The target was endoribonuclease YbeY from an unclassified Chloroflexota bacterium.

Target sequence: MRLGIQVDERFKGGVRESWLQWVVECALSQSAVDRDVEMGIFITDDETVRKLNRDYRGVDEPTDVLSFALTEERSDGESPPFVMPPDGLVRLGEVVVSYPRAAEQAQEKGHIIETEIALLVAHGTLHLLGYDHDRPERERQMRAIEERVLSRVEARGPETGSSDGV

Starting minibinder sequence: MKKLNFREIVEEIEKILKKAPKSNPKEVVKQIQKILEENPVPFATRLISLLKEYEKNGTENLIEQLLQVIKQMKKVKKPHHPRSKRKKKR

A model of the two together, with the target as the first chain:
């Protein structure tokens, strides 16, 4: 897996790139993807997310996460041609997260910001994989995967002495 | 005060890339990096990575890869919905 990460300088102290990589690997493992993939994460502020939301969705509001898929094709048309890129990576797209909104949501939910960012990144990654919550059955599938990611995030989080130095 | 929207930013980068075969690679990279620094956009990490390779190698293949990213940015239709904002039935 190849993961491109961009974090606004103001927020680099609040999120580690190794954490984001682990979260994406976790989300991919809970989905049906068996191929090597490439995707991006962009963690930024409300203003940047608002502009993207306006430019692409016509909604002039900030939001917590946006997913820009590259593999989406027309309908039940054929998958992308089998002419793979030279590196053999399936290009999923990019997930854009508002750090300030993630921080607010973490406080409201009573968990640490790393957990909230993990949920938002997992949510965005599932959208890049083609999950859709506009339909009840697809929404249930997506929520089930998100719950499994959260369980793994929480199990990893209690580094009962291991993350603290050893 | 002028305010470039996302489409105008992408089109400006595209114009620079189309002239790139006849330009100094270092000058091309400098111009695009400045635009990206002033105008945060999605896929900037991928563009920056390819620009670094282009500065070193200056190949037309890298220009084509950069233009492919630009085409994808222009064709991205509707990003997927936010997680928490879908239900504001108030």
């Amino acid at each position: 897996m190849r993961l491109g990460i961009q974090v606004d300088e103001r927020f680099k102290g609040g999120v580690r790139e190794s954490w984001l990589q682990w979260v994406v690997e976790c989300a991919l493992s809970q989905s049906a993807v068996d191929r090597d993939v490439e995707m991006g994460i962009f963690i930024t502020d409300d203003e940047t997310v608002r502009k993207l939301n306006r430019d692409y969705r016509g909604v002039d509001e900030p939001t917590d996460v946006l997913s820009f898929a590259l593999t989406e094709e027309r309908s039940d048309g054929e998958s992308p041609p089998f002419v793979m890129p030279p590196d053999g990576l399936v290009r999923l797209g990019e997930v854009v997260v508002s750090y300030p909104r993630a921080a607010e949501q973490a406080q409201e939910k009573g968990h640490i910001i790393e957990t909230e960012i993990a949920l938002l990144v997992a949510h965005g990654t599932l959208h890049l994989l083609g999950y859709d919550h506009d339909r009840p059955e697809r929404e249930r599938q997506m929520r089930a995967i998100e719950e499994r990611v959260l369980s793994r995030v929480e199990a990893r989080g209690p580094e009962t002495g291991s993350s603290d130095g050893v | 005060m002028k305010k470039l929207n996302f489409r105008e930013i992408v089109e400006e980068i595209e114009k620079i890339l189309k002239k790139a075969p006849k330009s100094n690679p270092k000058e091309v990279v400098k111009q695009i990096q400045k635009i990206l620094e002033e105008n945060p956009v999605p896929f900037a990490t991928r563009l920056i990575s390819l620009l670094k390779e282009y500065e070193k190698n200056g190949t037309e293949n890298l220009i084509e890869q950069l233009l492919q990213v630009i085409k994808q940015m222009k064709k991205v239709k509707k990003p997927h919905h936010p997680r928490s904002k879908r239900k504001k039935k108030r």

All structures and changes in binding described here came from prediction, not from measurement.

## Trial 1: S84A

The edit S84A left computed binding about the same, and the starting design remained the incumbent. Ser84, in the binder's C-terminal tail, had formed a hydrogen bond through its backbone to Asp64 in a target loop. Ala84 held no lasting contact with the target. Losing that bond cost nothing evident, which suggested that it contributed little.

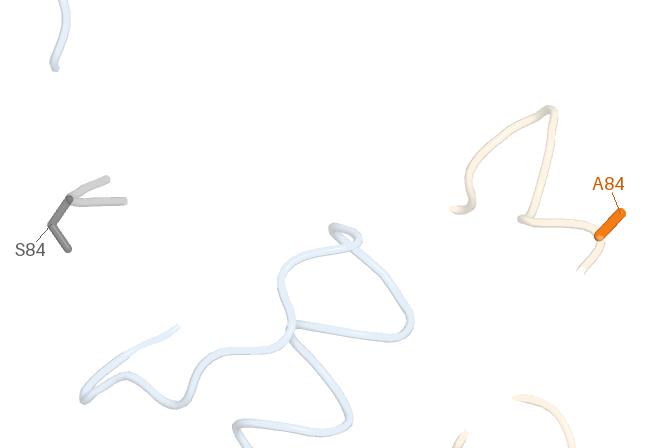
The S84A site, with the old binder laid onto the new pose and no target residue near enough to draw; close-ups show old side chains in gray, new ones in orange and target residues in blue. In every panel, a dashed line is a polar contact in that particular model; the text goes by what most predictions agree on, which may be fewer bonds.

## Trial 2: R86E

With R86E, the design came out level in the prediction, so the incumbent stayed. Arg86, farther along the tail, had no consistent partner on the target, and Glu86 only grazed the target's His123. Reversing a charge can matter greatly within an interface, but this one probably faced mostly solvent.

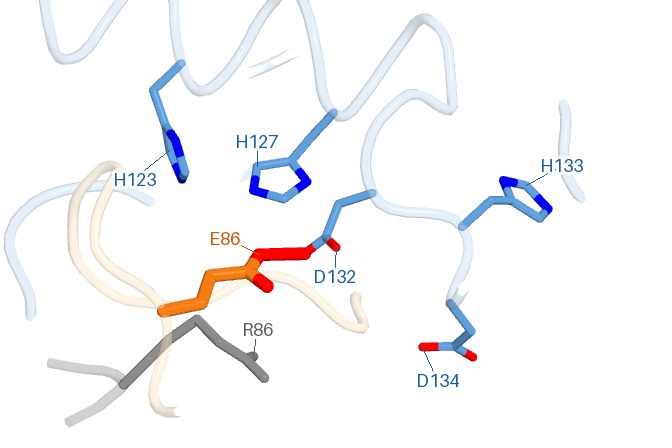
R86E beside the target's His123, His127, Asp132, His133 and Asp134.

## Trial 3: S84P

S84P was neither superior nor inferior by the score and was not kept. Proline has no backbone amide hydrogen to donate, and Pro84 lost the hydrogen bond that serine had made to the target's Asp64. The binder's neighboring Arg83 gained a salt bridge to that aspartate. The exchange may have been even, although the alanine result had already suggested that little depended on position 84.

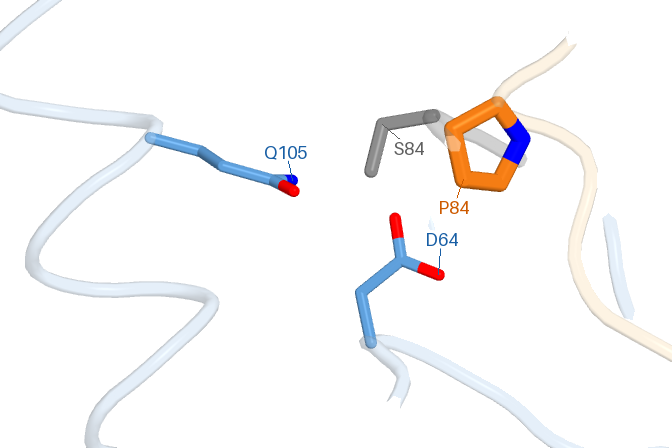
S84P with the target's Asp64 and Gln105.

## Trial 4: P42R and H80M

The paired edits P42R and H80M came out behind in the prediction and were discarded. Pro42, in the loop before the binder's third helix, had rested against the target's Leu52, Phe68 and Glu94. His80, in the tail, had lain against the target's Ser67 and His127, joining Ser67 through a hydrogen bond between their backbones.

The variant could not be placed reliably on the target, so its new contacts were unknown. A long, charged arginine seemed a poor substitute for a compact ring on a partly hydrophobic surface, but either edit could have caused the loss.

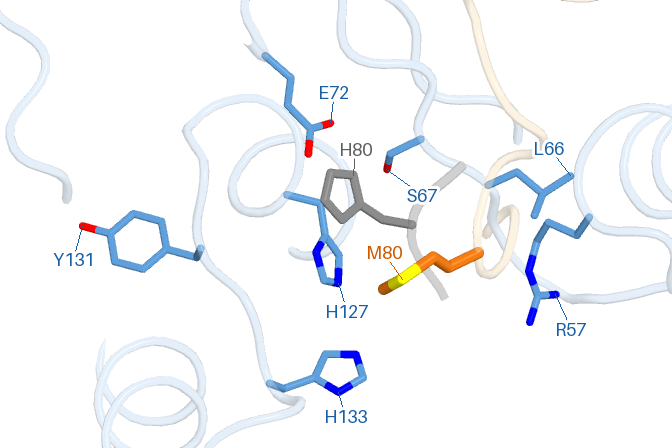
H80M, with the variant laid onto the earlier design's pose, near the target's Arg57, Leu66, Ser67, Glu72, His127 and His133.

## Trial 5: M73E

Computed binding held steady after M73E, leaving the incumbent in place. Met73, in the binder's fourth helix, had only brushed the target's Tyr56, and Glu73 made no persistent contact. Elsewhere, the binder's Pro40 settled against the target helix bearing Thr48, Lys51 and Leu52, while the binder's Phe43 and Thr45 lost touch with the target's Phe68 and Gly4, respectively. These gains and losses may have offset one another.

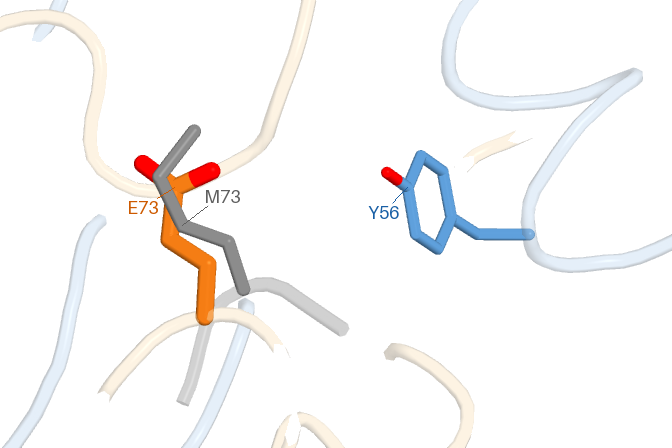
M73E next to the target's Tyr56.

## Trial 6: F43K and P79T

F43K together with P79T was far inferior by the score, and neither edit was retained. The binder's Phe43 had packed against the target's Phe68, Leu70, Gly93 and Glu94, with a backbone hydrogen bond to Glu94. Pro79 in the tail had nestled among the target's Tyr56, Arg57, Leu66 and Phe68.

No dependable binding arrangement emerged for the variant. Both edits replaced a nonpolar ring with a more polar side chain, so a plausible cause was poorer hydrophobic packing around the target's Phe68. Their separate effects could not be distinguished.

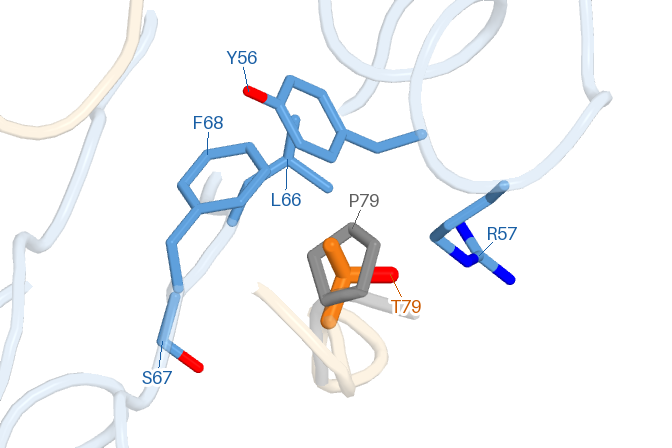
P79T among the target's Tyr56, Arg57, Leu66, Ser67 and Phe68.

## Trial 7: S49P and H80R

The combination of S49P and H80R tied with the incumbent in the prediction and was set aside. Position 49, in the binder's third helix, had no regular target contact as serine or proline. Arg80 preserved the backbone pairing with the target's Ser67 and traded histidine's packing on Ser67 and His127 for a salt bridge to the target's Asp132. The binder's Thr45 also gained contact with the target's Ile5 and Gln6.

Histidine was thus not indispensable at position 80, perhaps because the backbone pairing did not require it. Any benefit from the salt bridge could have been masked by placing proline in a helix.

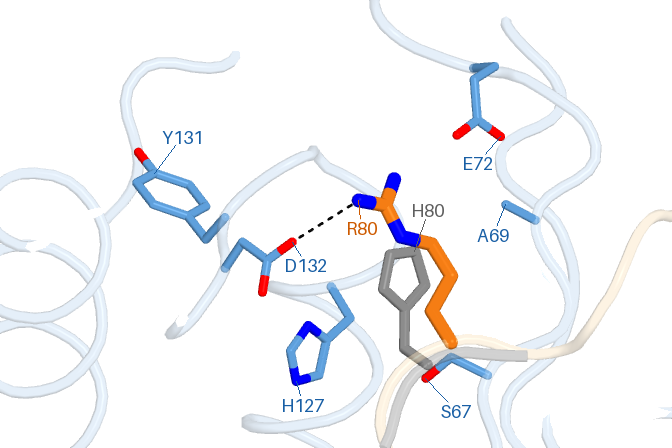
H80R near the target's Ser67, Ala69, Glu72, His127, Tyr131 and Asp132.

## Trial 8: T45L

Computed binding went down with T45L, and the edit was dropped. Thr45, near the start of the binder's third helix, had sat against Gly4 in a target strand. Glycine's lack of a side chain lets a partner approach the sheet closely. Leucine reaches farther than threonine and may have been too large for that space, though the variant's position was too uncertain to establish a clash.

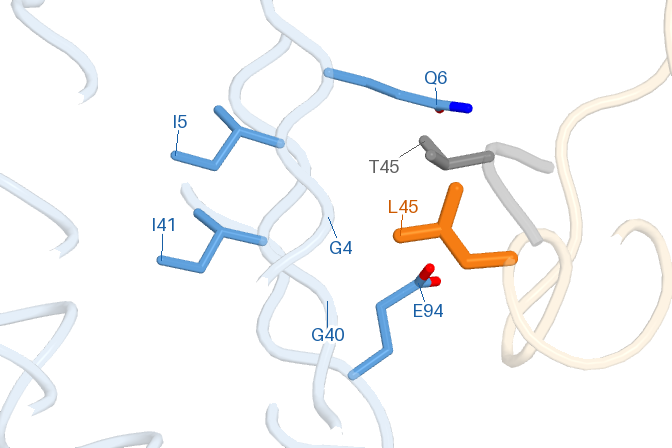
T45L with the target's Gly4, Ile5, Gln6, Gly40, Ile41 and Glu94.

## Trial 9: T45V

T45V came out far ahead in the prediction and became the incumbent. Where threonine had packed only on the target's Gly4, Val45 also reached Ile5, Gly40, Phe42 and Glu94, and its backbone hydrogen-bonded to Glu94. The binder shifted on the target: its Pro40 gained contact with Thr48, Lys51 and Leu52, while its Pro42 left Leu52 and its Phe43 left Gly93.

Valine has nearly the shape of threonine, with a methyl group in place of the hydroxyl. It probably fitted the shallow space over the target's glycines without the cost of burying a polar group. Given the leucine result, small size seemed to matter alongside hydrophobicity.

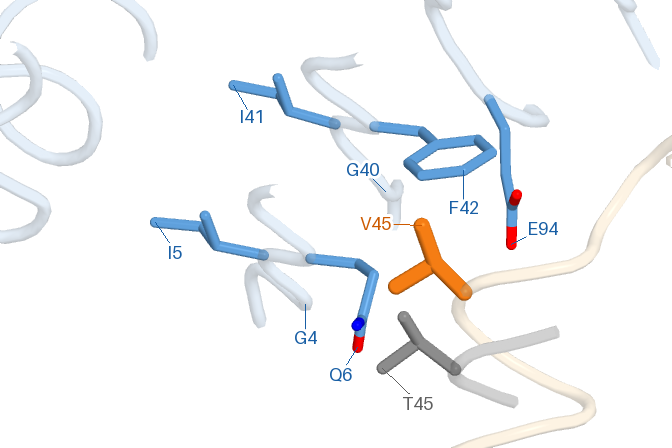
T45V against the target's Gly4, Ile5, Gln6, Gly40, Phe42 and Glu94.

## Trial 10: F43M and V45I

After F43M and V45I, computed binding fell sharply, so the valine design remained the incumbent. Met43 kept phenylalanine's contacts with the target's Phe68, Leu70 and Glu94, adding Gly93 and a backbone hydrogen bond to Glu94. Ile45 still touched the target's Gly4, Gly40 and Glu94 and reached Gln6, but lost Ile5, Phe42 and its own backbone bond to Glu94.

The binder's Ala44 also lost a backbone bond to Glu94, and its Phe6 and Pro40 parted from the target's Asp55 and Leu52, respectively, although its His81 gained a hydrogen bond to the target's Arg57. Isoleucine's extra carbon may have unseated the helix, consistent with the leucine result, but removal of the aromatic ring at position 43 could also have been responsible.

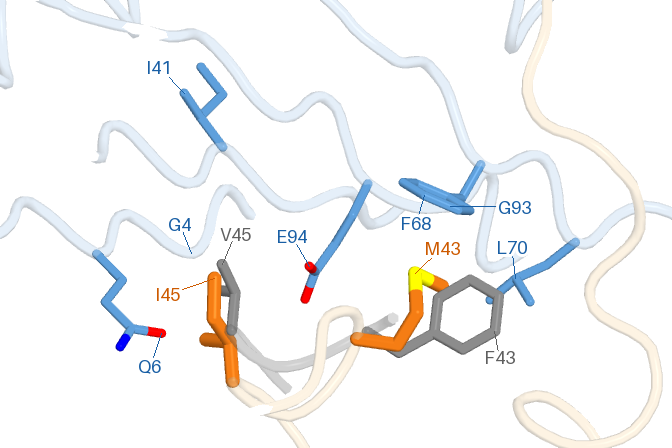
V45I and F43M near the target's Gly4, Gln6, Phe68, Leu70, Gly93 and Glu94.

## Trial 11: R46L

By the score, R46L was greatly inferior, and it was not adopted. Arg46, in the binder's third helix, had formed a salt bridge with the target's Glu38 despite lying near the target's positively charged Arg2 and Arg91. Leu46 packed on the target's Glu38, Met39, Gly40 and Gly93 and retained the backbone hydrogen bond to Glu94.

The binder moved, gaining contacts with the target's Ala69 and Arg91 but losing those of Phe6, Pro40 and Phe43 with the target's Asp55, Thr48 and Glu94, respectively. The salt bridge apparently mattered more than relief from like charges, perhaps because it helped orient the helix.

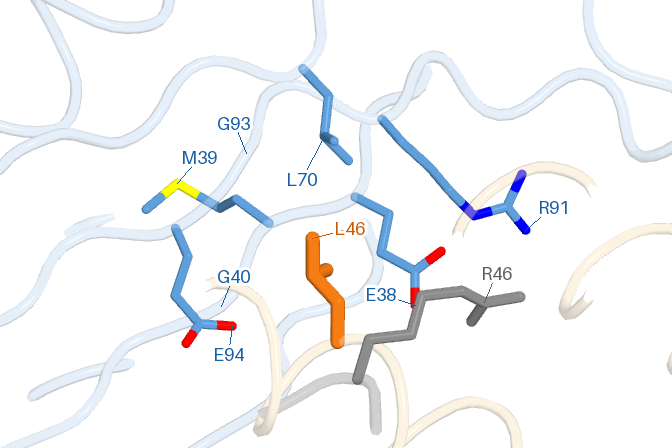
R46L beside the target's Glu38, Met39, Gly40, Arg91, Gly93 and Glu94.

## Trial 12: G58P

The G58P variant was superior by the score and took over as the incumbent, retaining Val45. Neither glycine nor proline at this binder loop position made sustained contact with the target. In the tail, Arg83 moved away from the target's like-charged Lys109 and stopped packing on its Leu119. These distant changes did not clearly explain the gain. Proline may have stiffened the loop between the binder's third and fourth helices.

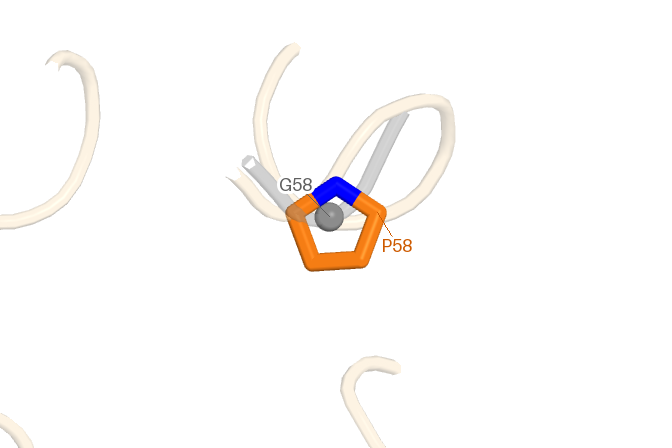
The G58P site, with no target residue close enough to be drawn.

## Trial 13: H81F

H81F put the design behind in the prediction, and histidine was kept. Both His81 and Phe81, in the binder's tail, packed against the target's Arg57, but in the variant the binder's Lys78 no longer did. The larger ring may have disturbed this arrangement, and it offered no hydrogen-bonding groups to a polar part of the target.

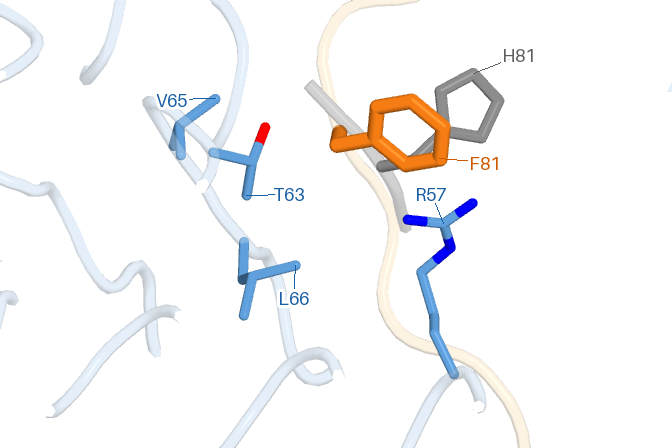
H81F with the target's Arg57, Thr63, Val65 and Leu66.

## Trial 14: R86D

R86D made no appreciable difference to computed binding and was not carried forward. In the incumbent, Arg86 lay near the target's like-charged Arg143. Asp86 removed that potential repulsion but only skimmed the target's His123, His133 and Arg143. As with glutamate earlier, this position seemed too loosely engaged for its charge to matter.

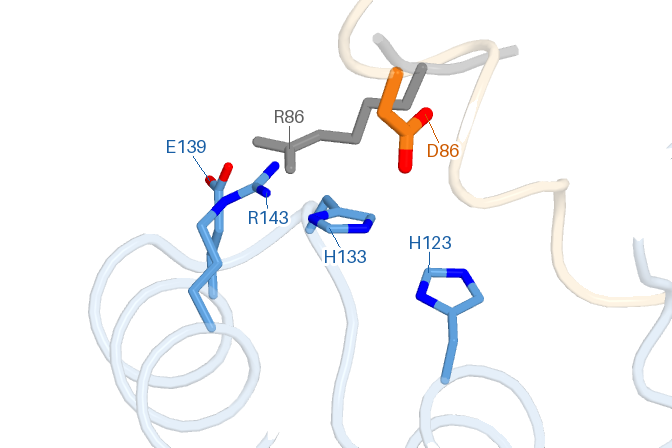
R86D near the target's His123, His133, Glu139 and Arg143.

## Trial 15: H81T and P82S

With H81T and P82S, computed binding went up, and the variant became the incumbent. Thr81 kept histidine's packing on the target's Arg57 and added hydrogen bonds to Thr63 and the backbone of Val65, while its own backbone bonded to the target's His123. Pro82 had packed on the target's Val65, whereas Ser82 hydrogen-bonded to Asp64 and lay against His123.

Small hydroxyl-bearing side chains appeared to suit this polar surface, in keeping with the setback from phenylalanine at position 81. Neither edit was tested alone, so the gain belonged to the pair.

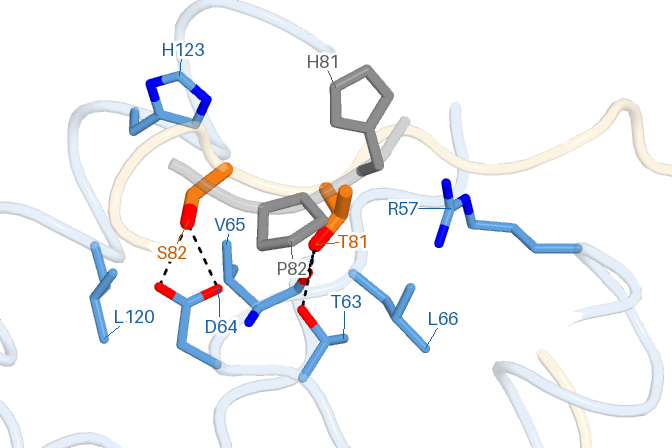
H81T and P82S among the target's Arg57, Thr63, Asp64, Val65 and His123.

## The final design

The best design carried T45V, G58P, H81T and P82S. It came out far ahead of the starting design in the prediction, and its interface was modelled with confidence.

Final sequence: MKKLNFREIVEEIEKILKKAPKSNPKEVVKQIQKILEENPVPFAVRLISLLKEYEKNPTENLIEQLLQVIKQMKKVKKPHTSRSKRKKKR

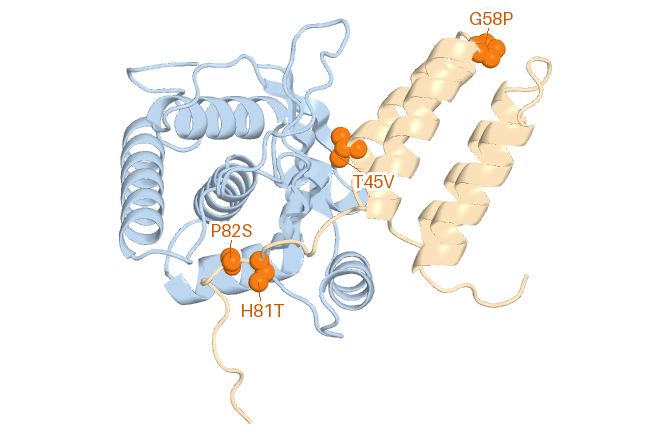
The whole final complex, with the target in pale blue, the binder in pale orange and side chains that differ from the start as orange spheres.

The predictions favored a small, nonpolar valine at binder position 45, over the target's Gly4 and Gly40, beside an Arg46 that paired with the target's Glu38. The backbone of binder residues 44 to 46 hydrogen-bonded to the target's Glu94. Around this center, the binder's Phe6, Pro40, Pro42, Phe43, Val76 and Pro79 covered the surface formed by the target's Leu52, Tyr56, Phe68 and Leu70. Nonpolar side chains appeared suitable there, although these positions were tested only in paired edits or not at all.

In the tail, the predictions favored Thr81 with Ser82, bonding to the target's Thr63, Asp64 and Val65, while histidine or arginine at position 80 maintained backbone pairing with the target's Ser67. Away from the interface, they preferred proline to glycine at position 58. The edits at positions 73, 84 and 86 mattered little.

The predictions argued against leucine at positions 45 and 46, phenylalanine at position 81, and the combinations that enlarged Val45 or replaced the rings at positions 42, 43 and 79. Overall, they favored closely fitting nonpolar groups at the center, a preserved salt bridge beside them, and small polar side chains where the tail met the target's Thr63 and Asp64.